User: The target is a Roadblock/LAMTOR2 domain-containing protein from Rhodothermales.

Target sequence: MSTIESINSVLKNLANAIPGQIDGTVIASTDGFVISDTLTGEEAEEVAAMVATTMGVSKRMSLTLTAGDVEETSIKGENRSVFMYRVGGEGVLAVIAAGDANVGMINLRARSAADKIKAYLADPSTASA

Starting minibinder sequence: PPRTAAEMLERIREARAVTPGGDDPSFAAVERYLLPRAERDPVIFDFVEGFLRAQLGPEVAEEFRRLR

Predicted structure:
């Protein structure tokens, strides 16, 4: 299985672990390219660009306020939430969640997914054949 | 002051060179994807203005706002 196929499998497993609570996922590079997603079309490219820039501003804020490098940030909207997790030095995982989603469960599963994706991005040779 | 998106791109790159944090990789997303689309999408325009203000300061953001 390729590195990208492995990452996409992680995203699908994340969505399936919390049925009905995750509307979509994106793993983006820190410079705003889509690495993999469970979204479609133009939506994925725009989401990746916005996720990267949101994390960039969040990093600036976190460092300015002496909170250290950014690990996670989230947006709680009227209808949905967006949870974003740093994936090593090169990626950001974004989880688009239903408004009534269980935040604790999403964080638990998304952090696990982020760790798996970090490993694939850092050393593709550890991906199963 | 920049009058086109291309001139604005050059201005952003000049400011990045002298601003702490100007090497943040998210600038590539802004320059490559969001900036070219900002003219025709007011939501993207406001997002880019806010990003530039946060990352490069009010002078650069005001120069961008004037492209409207």
């Amino acid at each position: 299985m390729s590195t990208i196929e492995s990452i996409n499998s992680v995203l699908k497993n994340l969505a399936n672990a919390i049925p009905g609570q995750i509307d979509g996922t994106v793993i983006a590079s820190t410079d705003g390219f889509v690495i993999s997603d469970t979204l479609t079309g133009e939506e994925a490219e725009e989401v990746a660009a916005m996720v990267a820039t949101t994390m960039g501003v969040s990093k600036r804020m976190s460092l300015t306020l002496t909170a250290g490098d950014v690990e996670e940030t989230s947006i709680k909207g009227e209808n949905r939430s967006v949870f974003m997790y740093r994936v090593g030095g090169e990626g950001v995982l974004a989880v688009i969640a239903a408004g009534d989603a269980n935040v604790g469960m999403i964080n638990l599963r998304a952090r696990s997914a982020a760790d798996k994706i970090k490993a694939y991005l850092a050393d593709p040779s550890t991906a199963s054949a | 002051p920049p009058r086109t998106a291309a001139e604005m791109l050059e201005r952003i790159r000049e400011a990045r060179a002298v601003t702490p944090g100007g090497d943040d990789p998210s600038f590539a997303a802004v320059e490559r994807y969001l900036l070219p689309r900002a003219e025709r999408d007011p939501v993207i325009f406001d997002f880019v203005e806010g990003f530039l203000r946060a990352q490069l300061g009010p002078e650069v953001a005001e120069e961008f706002r004037r492209l409207r």

Expert: Nothing here is measured; both structures and outcomes are computed predictions.

User: In binder helix 2, P25 rests against target T30 and D31, and L34 against target A49. Judge the variant with P25->G and L34->F: does predicted binding drop?

Expert: Yes, it is predicted to drop, so the starting sequence remains the working design. The variant cannot be placed reliably on the target, leaving its contacts unknown. Glycine may loosen the helix, or phenylalanine may crowd the interface.

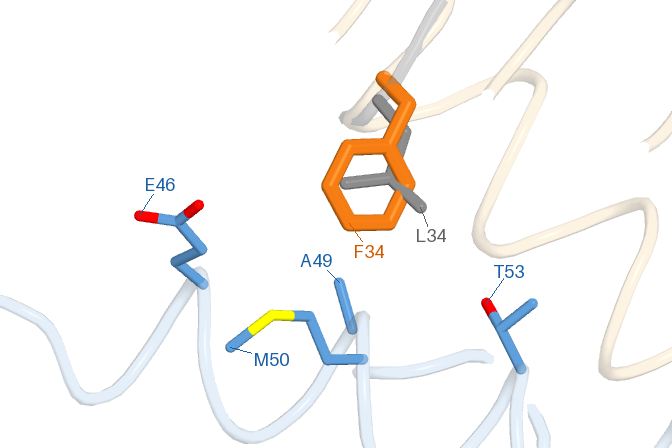
Binder L34->F, with the old side chain in gray, the new one in orange, and target E46, A49, M50 and T53 in blue. The close-ups each come from a single predicted structure, whose polar contacts are dashed; the discussion ignores those that don't recur across predictions.

User: Binder Y33, in helix 2, lies against target E45, E46 and A49. After Y33->V, is the binder expected to attach better?

Expert: Yes, it is predicted to attach far better, and this becomes the working design. Valine still meets target E45 and A49. Binder R37 gains a salt bridge to target E45, while binder L34 and I44 reach target M50 and E46, respectively. Binder S26 loses its backbone hydrogen bond to target T30. Removing the bulky ring probably lets the neighbors settle closer.

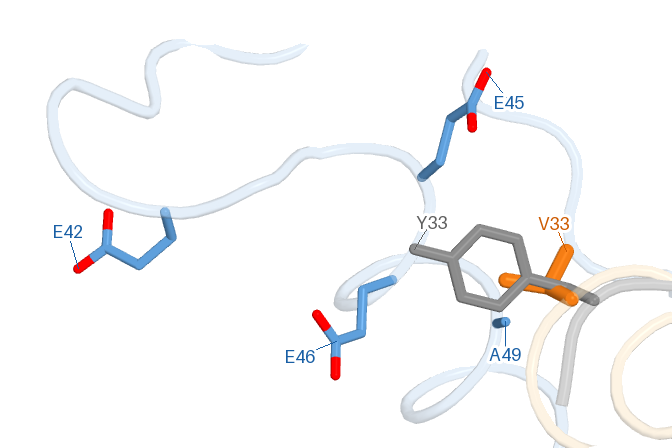
Binder Y33->V beside target E42, E45, E46 and A49.

User: Binder S26, in helix 2, grazes target T30, A52, T53 and G56, and binder I44, in helix 3, leans on target E46. Can I order S26->Q with I44->L without expecting to lose binding?

Expert: No, predicted binding drops. Glutamine sits against target T53 and G56, but leucine only brushes target E46. Binder D24, F47 and Q55 also lose their respective links to target K59, M50 and R60. The new side chains may shift how the binder sits.

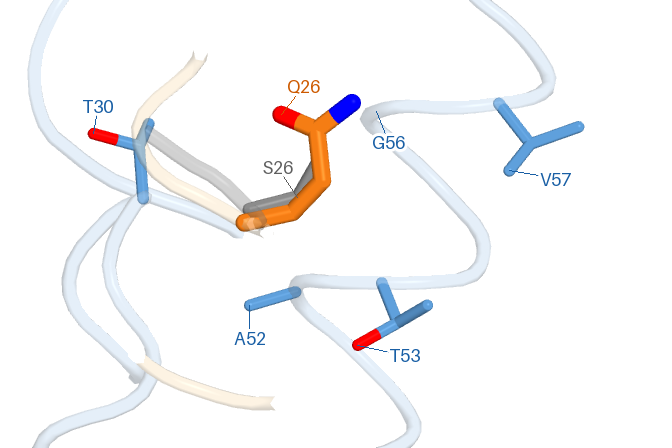
Binder S26->Q among target T30, A52, T53, G56 and V57.

User: Binder R32, in helix 2, hydrogen-bonds to the backbone of target D31 and G32 and touches target F33. Binder Q55, in helix 3, touches target V57, and its backbone hydrogen-bonds to target R60. State how R32->G with Q55->N alters the modelled interaction.

Expert: The modelled interaction is greatly diminished, with no dependable placement of the binder. Glycine has no side chain to hold the target loop, and asparagine has less reach than glutamine, so either could be responsible.

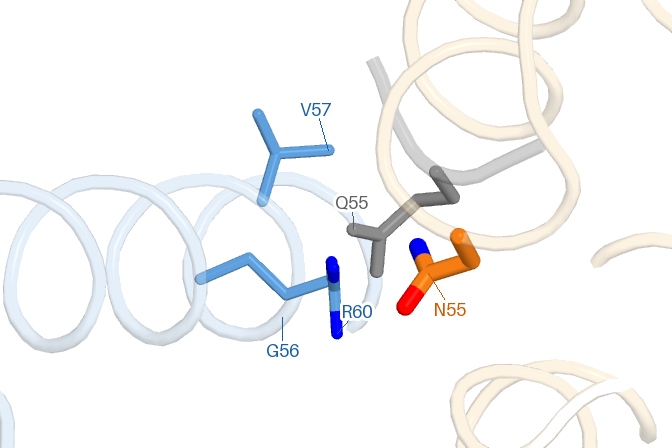
Binder Q55->N near target G56, V57 and R60.

User: Binder D24, in a loop, forms a salt bridge with target K59, and binder A28, in helix 2, skims target D31. Judge the variant with D24->N and A28->V: does predicted binding drop?

Expert: Yes, it is predicted to drop sharply, and the arrangement of the complex becomes uncertain. Asparagine lacks the charge that pairs with lysine, and valine is less suited to a helix than alanine. Both may contribute.

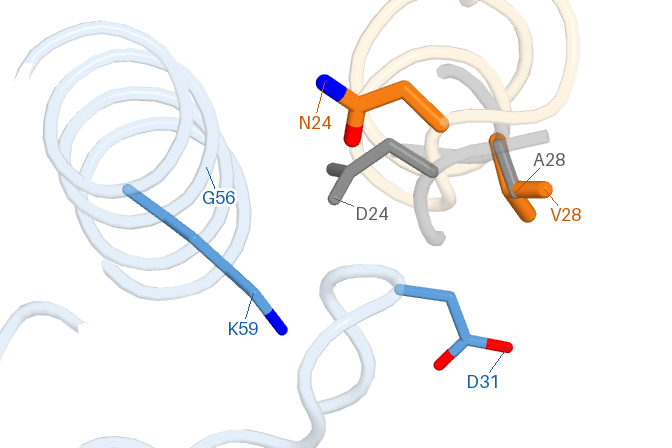
Binder D24->N and A28->V with target D31, G56 and K59.

User: Binder L34 sits against target A49 and M50 in the working design. After L34->I, is the binder expected to attach better?

Expert: No, it is predicted to attach far less well. Isoleucine keeps both partners, but target E46 loses its contact with binder I44 and its proximity to the like-charged binder D41. Branching nearer the backbone may disturb the fit, though these contacts hardly explain so large a loss.

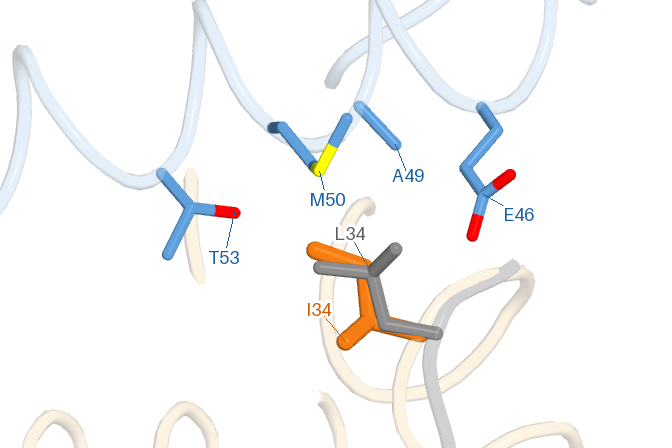
Binder L34->I beside target E46, A49, M50 and T53.

User: Binder R37, in helix 2, makes a salt bridge with target E45. Can I order R37->E without expecting to lose binding?

Expert: No, predicted binding falls steeply, and no trustworthy binding position emerges. The change reverses a charge facing target E43, E45 and E46, probably turning attraction to this acidic patch into repulsion.

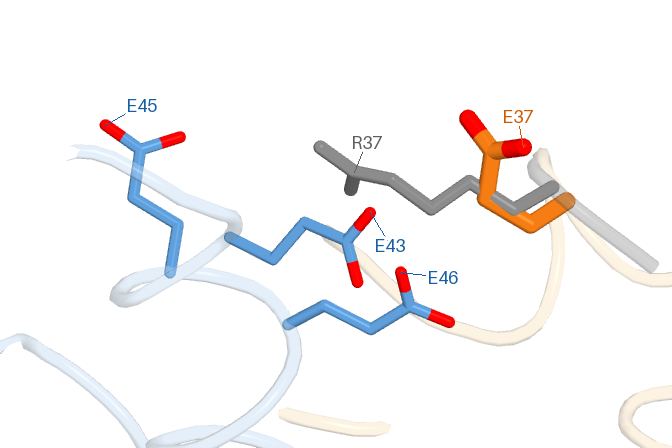
Binder R37->E with target E43, E45 and E46.

User: In a binder loop, P20 lightly touches target R60, and binder G21 has no lasting target contact. State how P20->I with G21->N alters the modelled interaction.

Expert: The modelled interaction is diminished. Asparagine meets target R60, while isoleucine finds no steady partner. Binder S26 gains contact with target A52 and T53, but binder D24, L34 and I44 lose target K59, M50 and E46, respectively. Replacing proline and glycine may reshape the loop and tilt the binder.

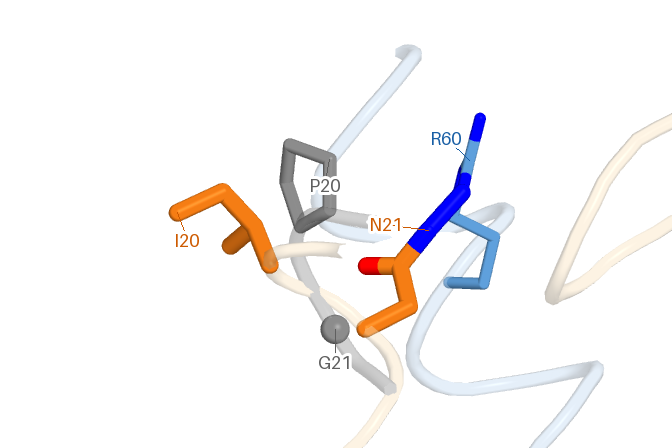
Binder P20->I and G21->N near target R60.

User: Binder A29, in helix 2, shares a backbone hydrogen bond with target D31 and touches target A49. Binder L34 meets target A49 and M50. Judge the variant with A29->M and L34->A: does predicted binding drop?

Expert: Yes, a large drop is predicted, and the complex is too uncertain to assign contacts. Methionine may not fit where alanine does, while shortening leucine removes hydrophobic surface. Their effects cannot be separated here.

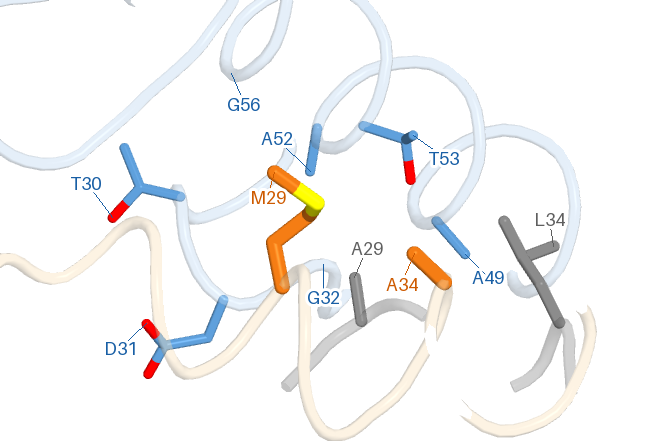
Binder A29->M and L34->A with target residues including D31, A49 and T53.

User: Binder A29 contacts target D31 and A49, and binder F51, in helix 3, covers target T53 and V57. After A29->N with F51->T, is the binder expected to attach better?

Expert: No, it is predicted to attach much less well, with no reliable placement. Asparagine may put a polar group in a tight space, and threonine probably cannot cover the target helix as the aromatic ring does.

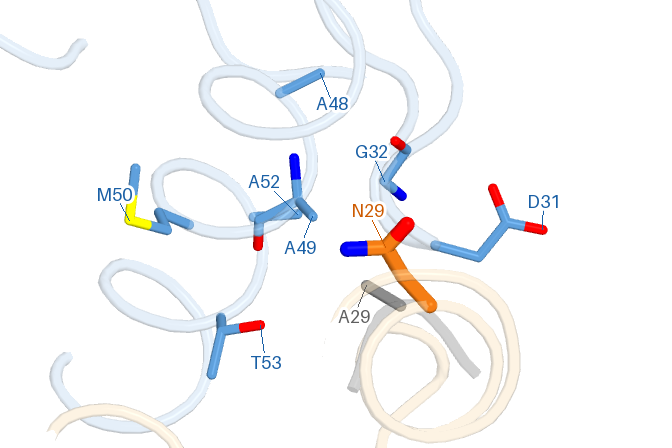
Binder A29->N with target residues including D31, G32, A49 and A52.

User: Alongside binder A29, with its contacts to target D31 and A49, binder R32 holds target D31, G32 and F33. Can I order A29->M with R32->I without expecting to lose binding?

Expert: No, computed binding is much weaker, and the binder's position is unresolved. Crowding by methionine is again plausible, but isoleucine also lacks arginine's hydrogen-bonding groups, so neither change can be singled out.

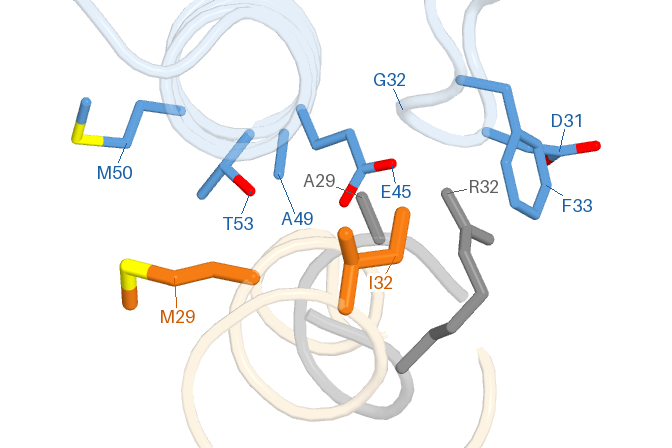
Binder A29->M and R32->I with target residues including D31, G32, F33 and A49.

User: Binder I44 rests on target E46. State how I44->T alters the modelled interaction.

Expert: The modelled interaction is diminished. Threonine makes only glancing contact with target E46. Glutamate has a nonpolar stretch below its charged tip, which the larger, hydrophobic isoleucine probably covers better.

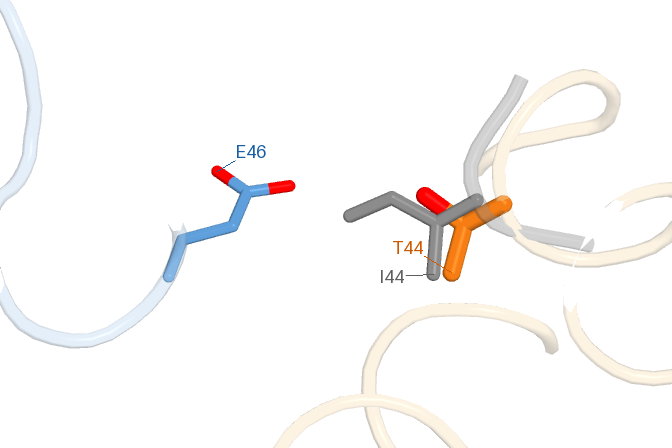
Binder I44->T beside target E46.

User: Binder loop residue G21 has no steady partner on the target. Judge the G21->F variant: does predicted binding drop?

Expert: No, predicted binding holds about steady, and the working design keeps glycine. The ring lies against target R60, but this contact may be too exposed to add much.

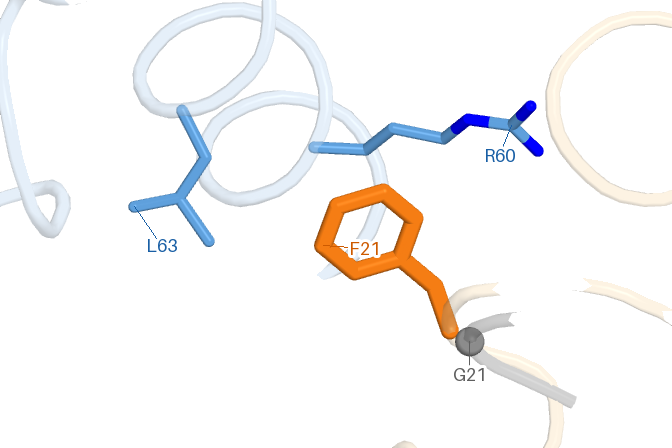
Binder G21->F near target R60 and L63.

User: Binder Q55 touches target V57 and hydrogen-bonds through its backbone to target R60. After Q55->F, is the binder expected to attach better?

Expert: No, it is predicted to attach far less well. Phenylalanine contacts target G56, V57 and R60, and binder S26 gains contact with target T53, but the hydrogen bond is gone. The ring may push the backbone out of bonding position, at a cost the added contact does not repay.

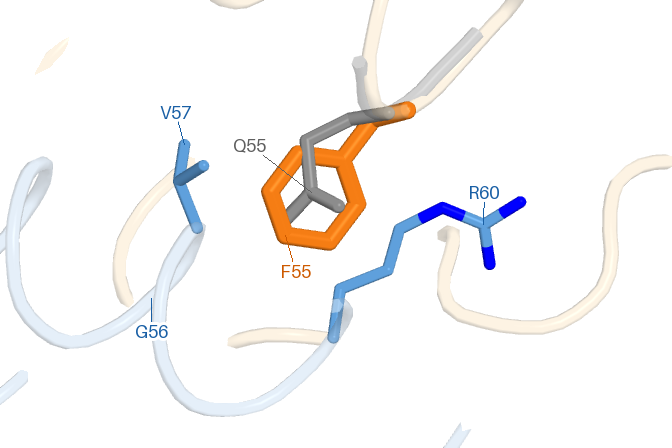
Binder Q55->F beside target G56, V57 and R60.

User: Binder R37 pairs with target E45, while binder loop residue D41 sits near the similarly charged target E46. Can I order R37->Y with D41->E without expecting to lose binding?

Expert: No, predicted binding drops heavily, and the variant has no dependable docking position. Tyrosine cannot make the salt bridge, and glutamate keeps a negative charge that might reach closer to the acidic patch. Either could hurt.

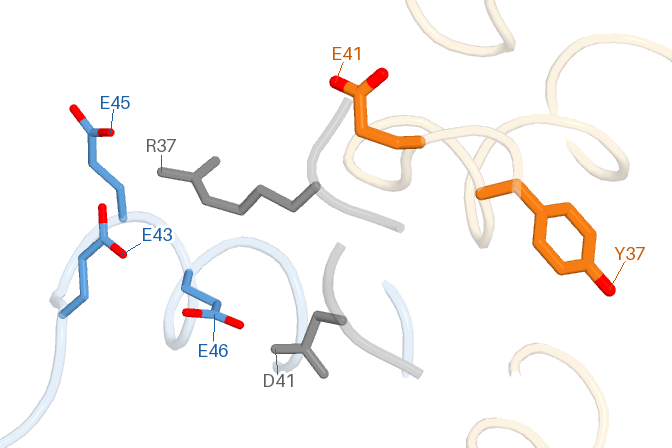
Binder R37->Y and D41->E, overlaid on the working design's pose, with target E43, E45 and E46.

User: Binder D24 forms a salt bridge with target K59. State how D24->Q alters the modelled interaction.

Expert: The modelled interaction is greatly diminished. Glutamine loses the bridge and only grazes target G56, and binder F47 leaves target M50. Together with the earlier variant containing D24->N, this suggests that a neutral amide cannot stand in for the negative charge.

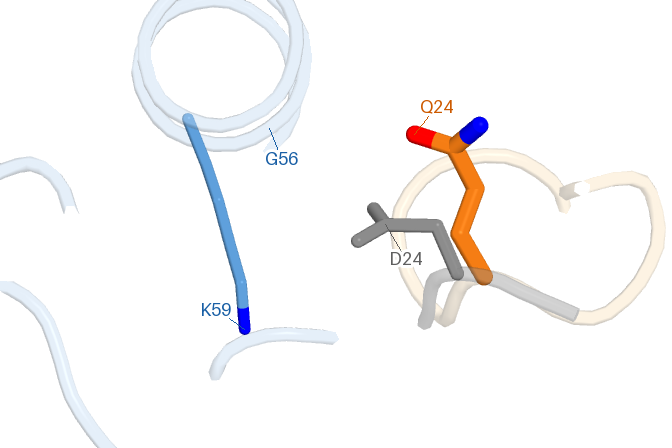
Binder D24->Q near target G56 and K59.

User: Binder P25 sits against target T30 and D31. Judge the P25->D variant: does predicted binding drop?

Expert: Yes, it is predicted to drop sharply. Aspartate keeps both contacts and hydrogen-bonds to target T30, and binder R37 gains contact and a salt bridge with target E46. However, binder D24 loses its bridge to target K59, and binder A29 its backbone bond to target D31. Losing proline's rigidity, or placing an acid beside target D31, may misalign this stretch.

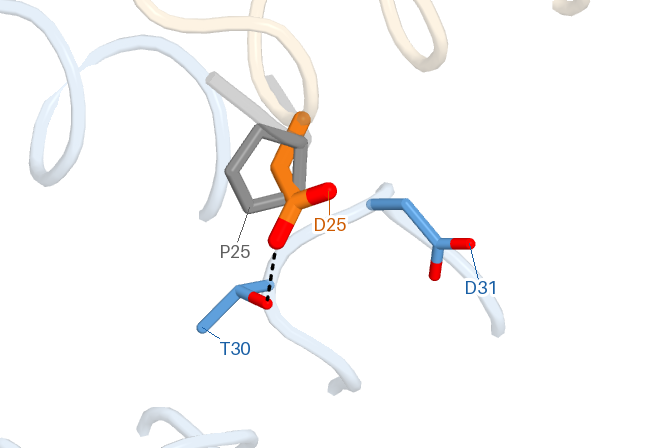
Binder P25->D beside target T30 and D31.

User: In binder helix 3, F47 lies against target M50 and T53, while binder R53 has no lasting target contact. After F47->H with R53->F, is the binder expected to attach better?

Expert: Yes, it is predicted to attach better, and both changes enter the working design. Histidine hydrogen-bonds to target T53, while binder F53 has no steady target partner. Binder S26 gains contact with target T53, and binder L34 loses target M50. A polar ring may suit the threonine hydroxyl, but neither change appears alone, so the credit stays with the pair.

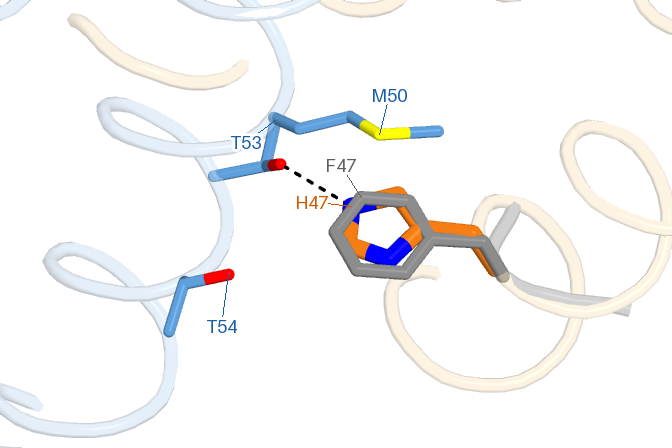
Binder F47->H with target M50, T53 and T54.

User: Binder V33 now rests on target A49. Can I order V33->N without expecting to lose binding?

Expert: No, predicted binding drops greatly. Asparagine still touches target A49, so the contacts alone do not explain it. Burying an amide against alanine's methyl group is probably costly, which would leave valine a better match than either polar asparagine or bulky tyrosine.

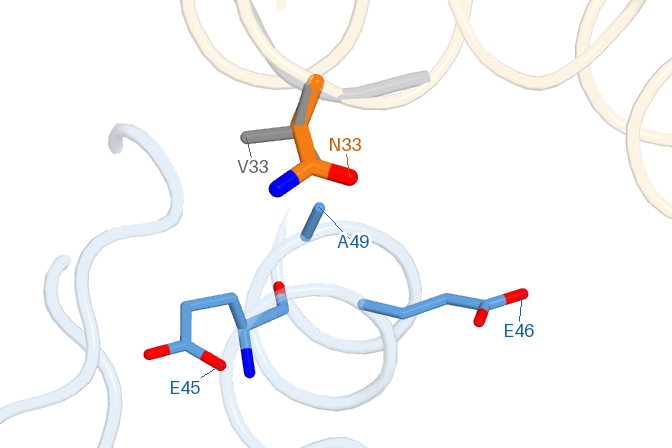
Binder V33->N near target E45, E46 and A49.

User: Which design is best overall?

Expert: The working design carrying Y33->V, F47->H and R53->F. It is predicted to bind far better than the start, with a confidently modelled interface.

Final sequence: PPRTAAEMLERIREARAVTPGGDDPSFAAVERVLLPRAERDPVIFDHVEGFLFAQLGPEVAEEFRRLR

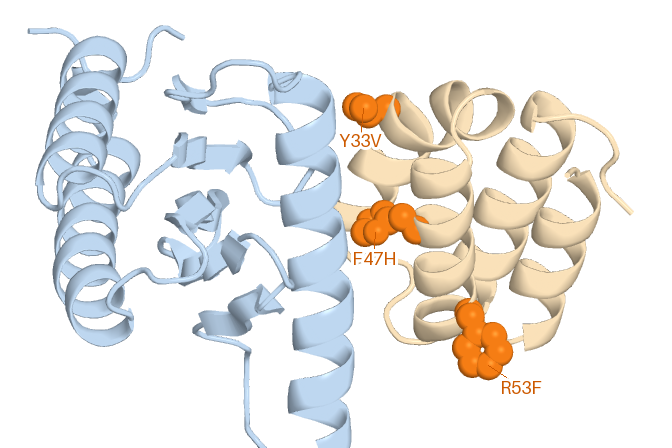
The whole final complex, with the target in pale blue, the binder in pale orange, and side chains that differ from the start as orange spheres.

User: What does this target want from a binder?

Expert: The predictions favor complementary charges: aspartate at binder position 24 for target K59, and arginine at binder position 37 for target E43 and E45. Along the target loop from T30 to F33, they favor a rigid binder P25, backbone hydrogen bonds from small binder S26 and A29, and side-chain hydrogen bonds from binder R32. The evidence for those last three comes only from paired changes.

Against the target helix, they favor a compact, nonpolar binder V33 and leucine at binder position 34, both on target A49, with hydrophobic binder I44 on target E46. Binder H47, favored together with binder F53, offers a hydrogen bond to target T53. Binder F51, A54 and Q55 cover target V57, and that glutamine also hydrogen-bonds to target G56 and R60.

The predictions argue against neutralizing or reversing the salt-bridging charges. They also disfavor, on the binder, an acid at position 25, a bulky or polar residue at 33, even the similar isoleucine at 34, threonine at 44, and phenylalanine at 55. Above all, they favor preserving the existing salt bridges and close fit over adding contacts at their expense.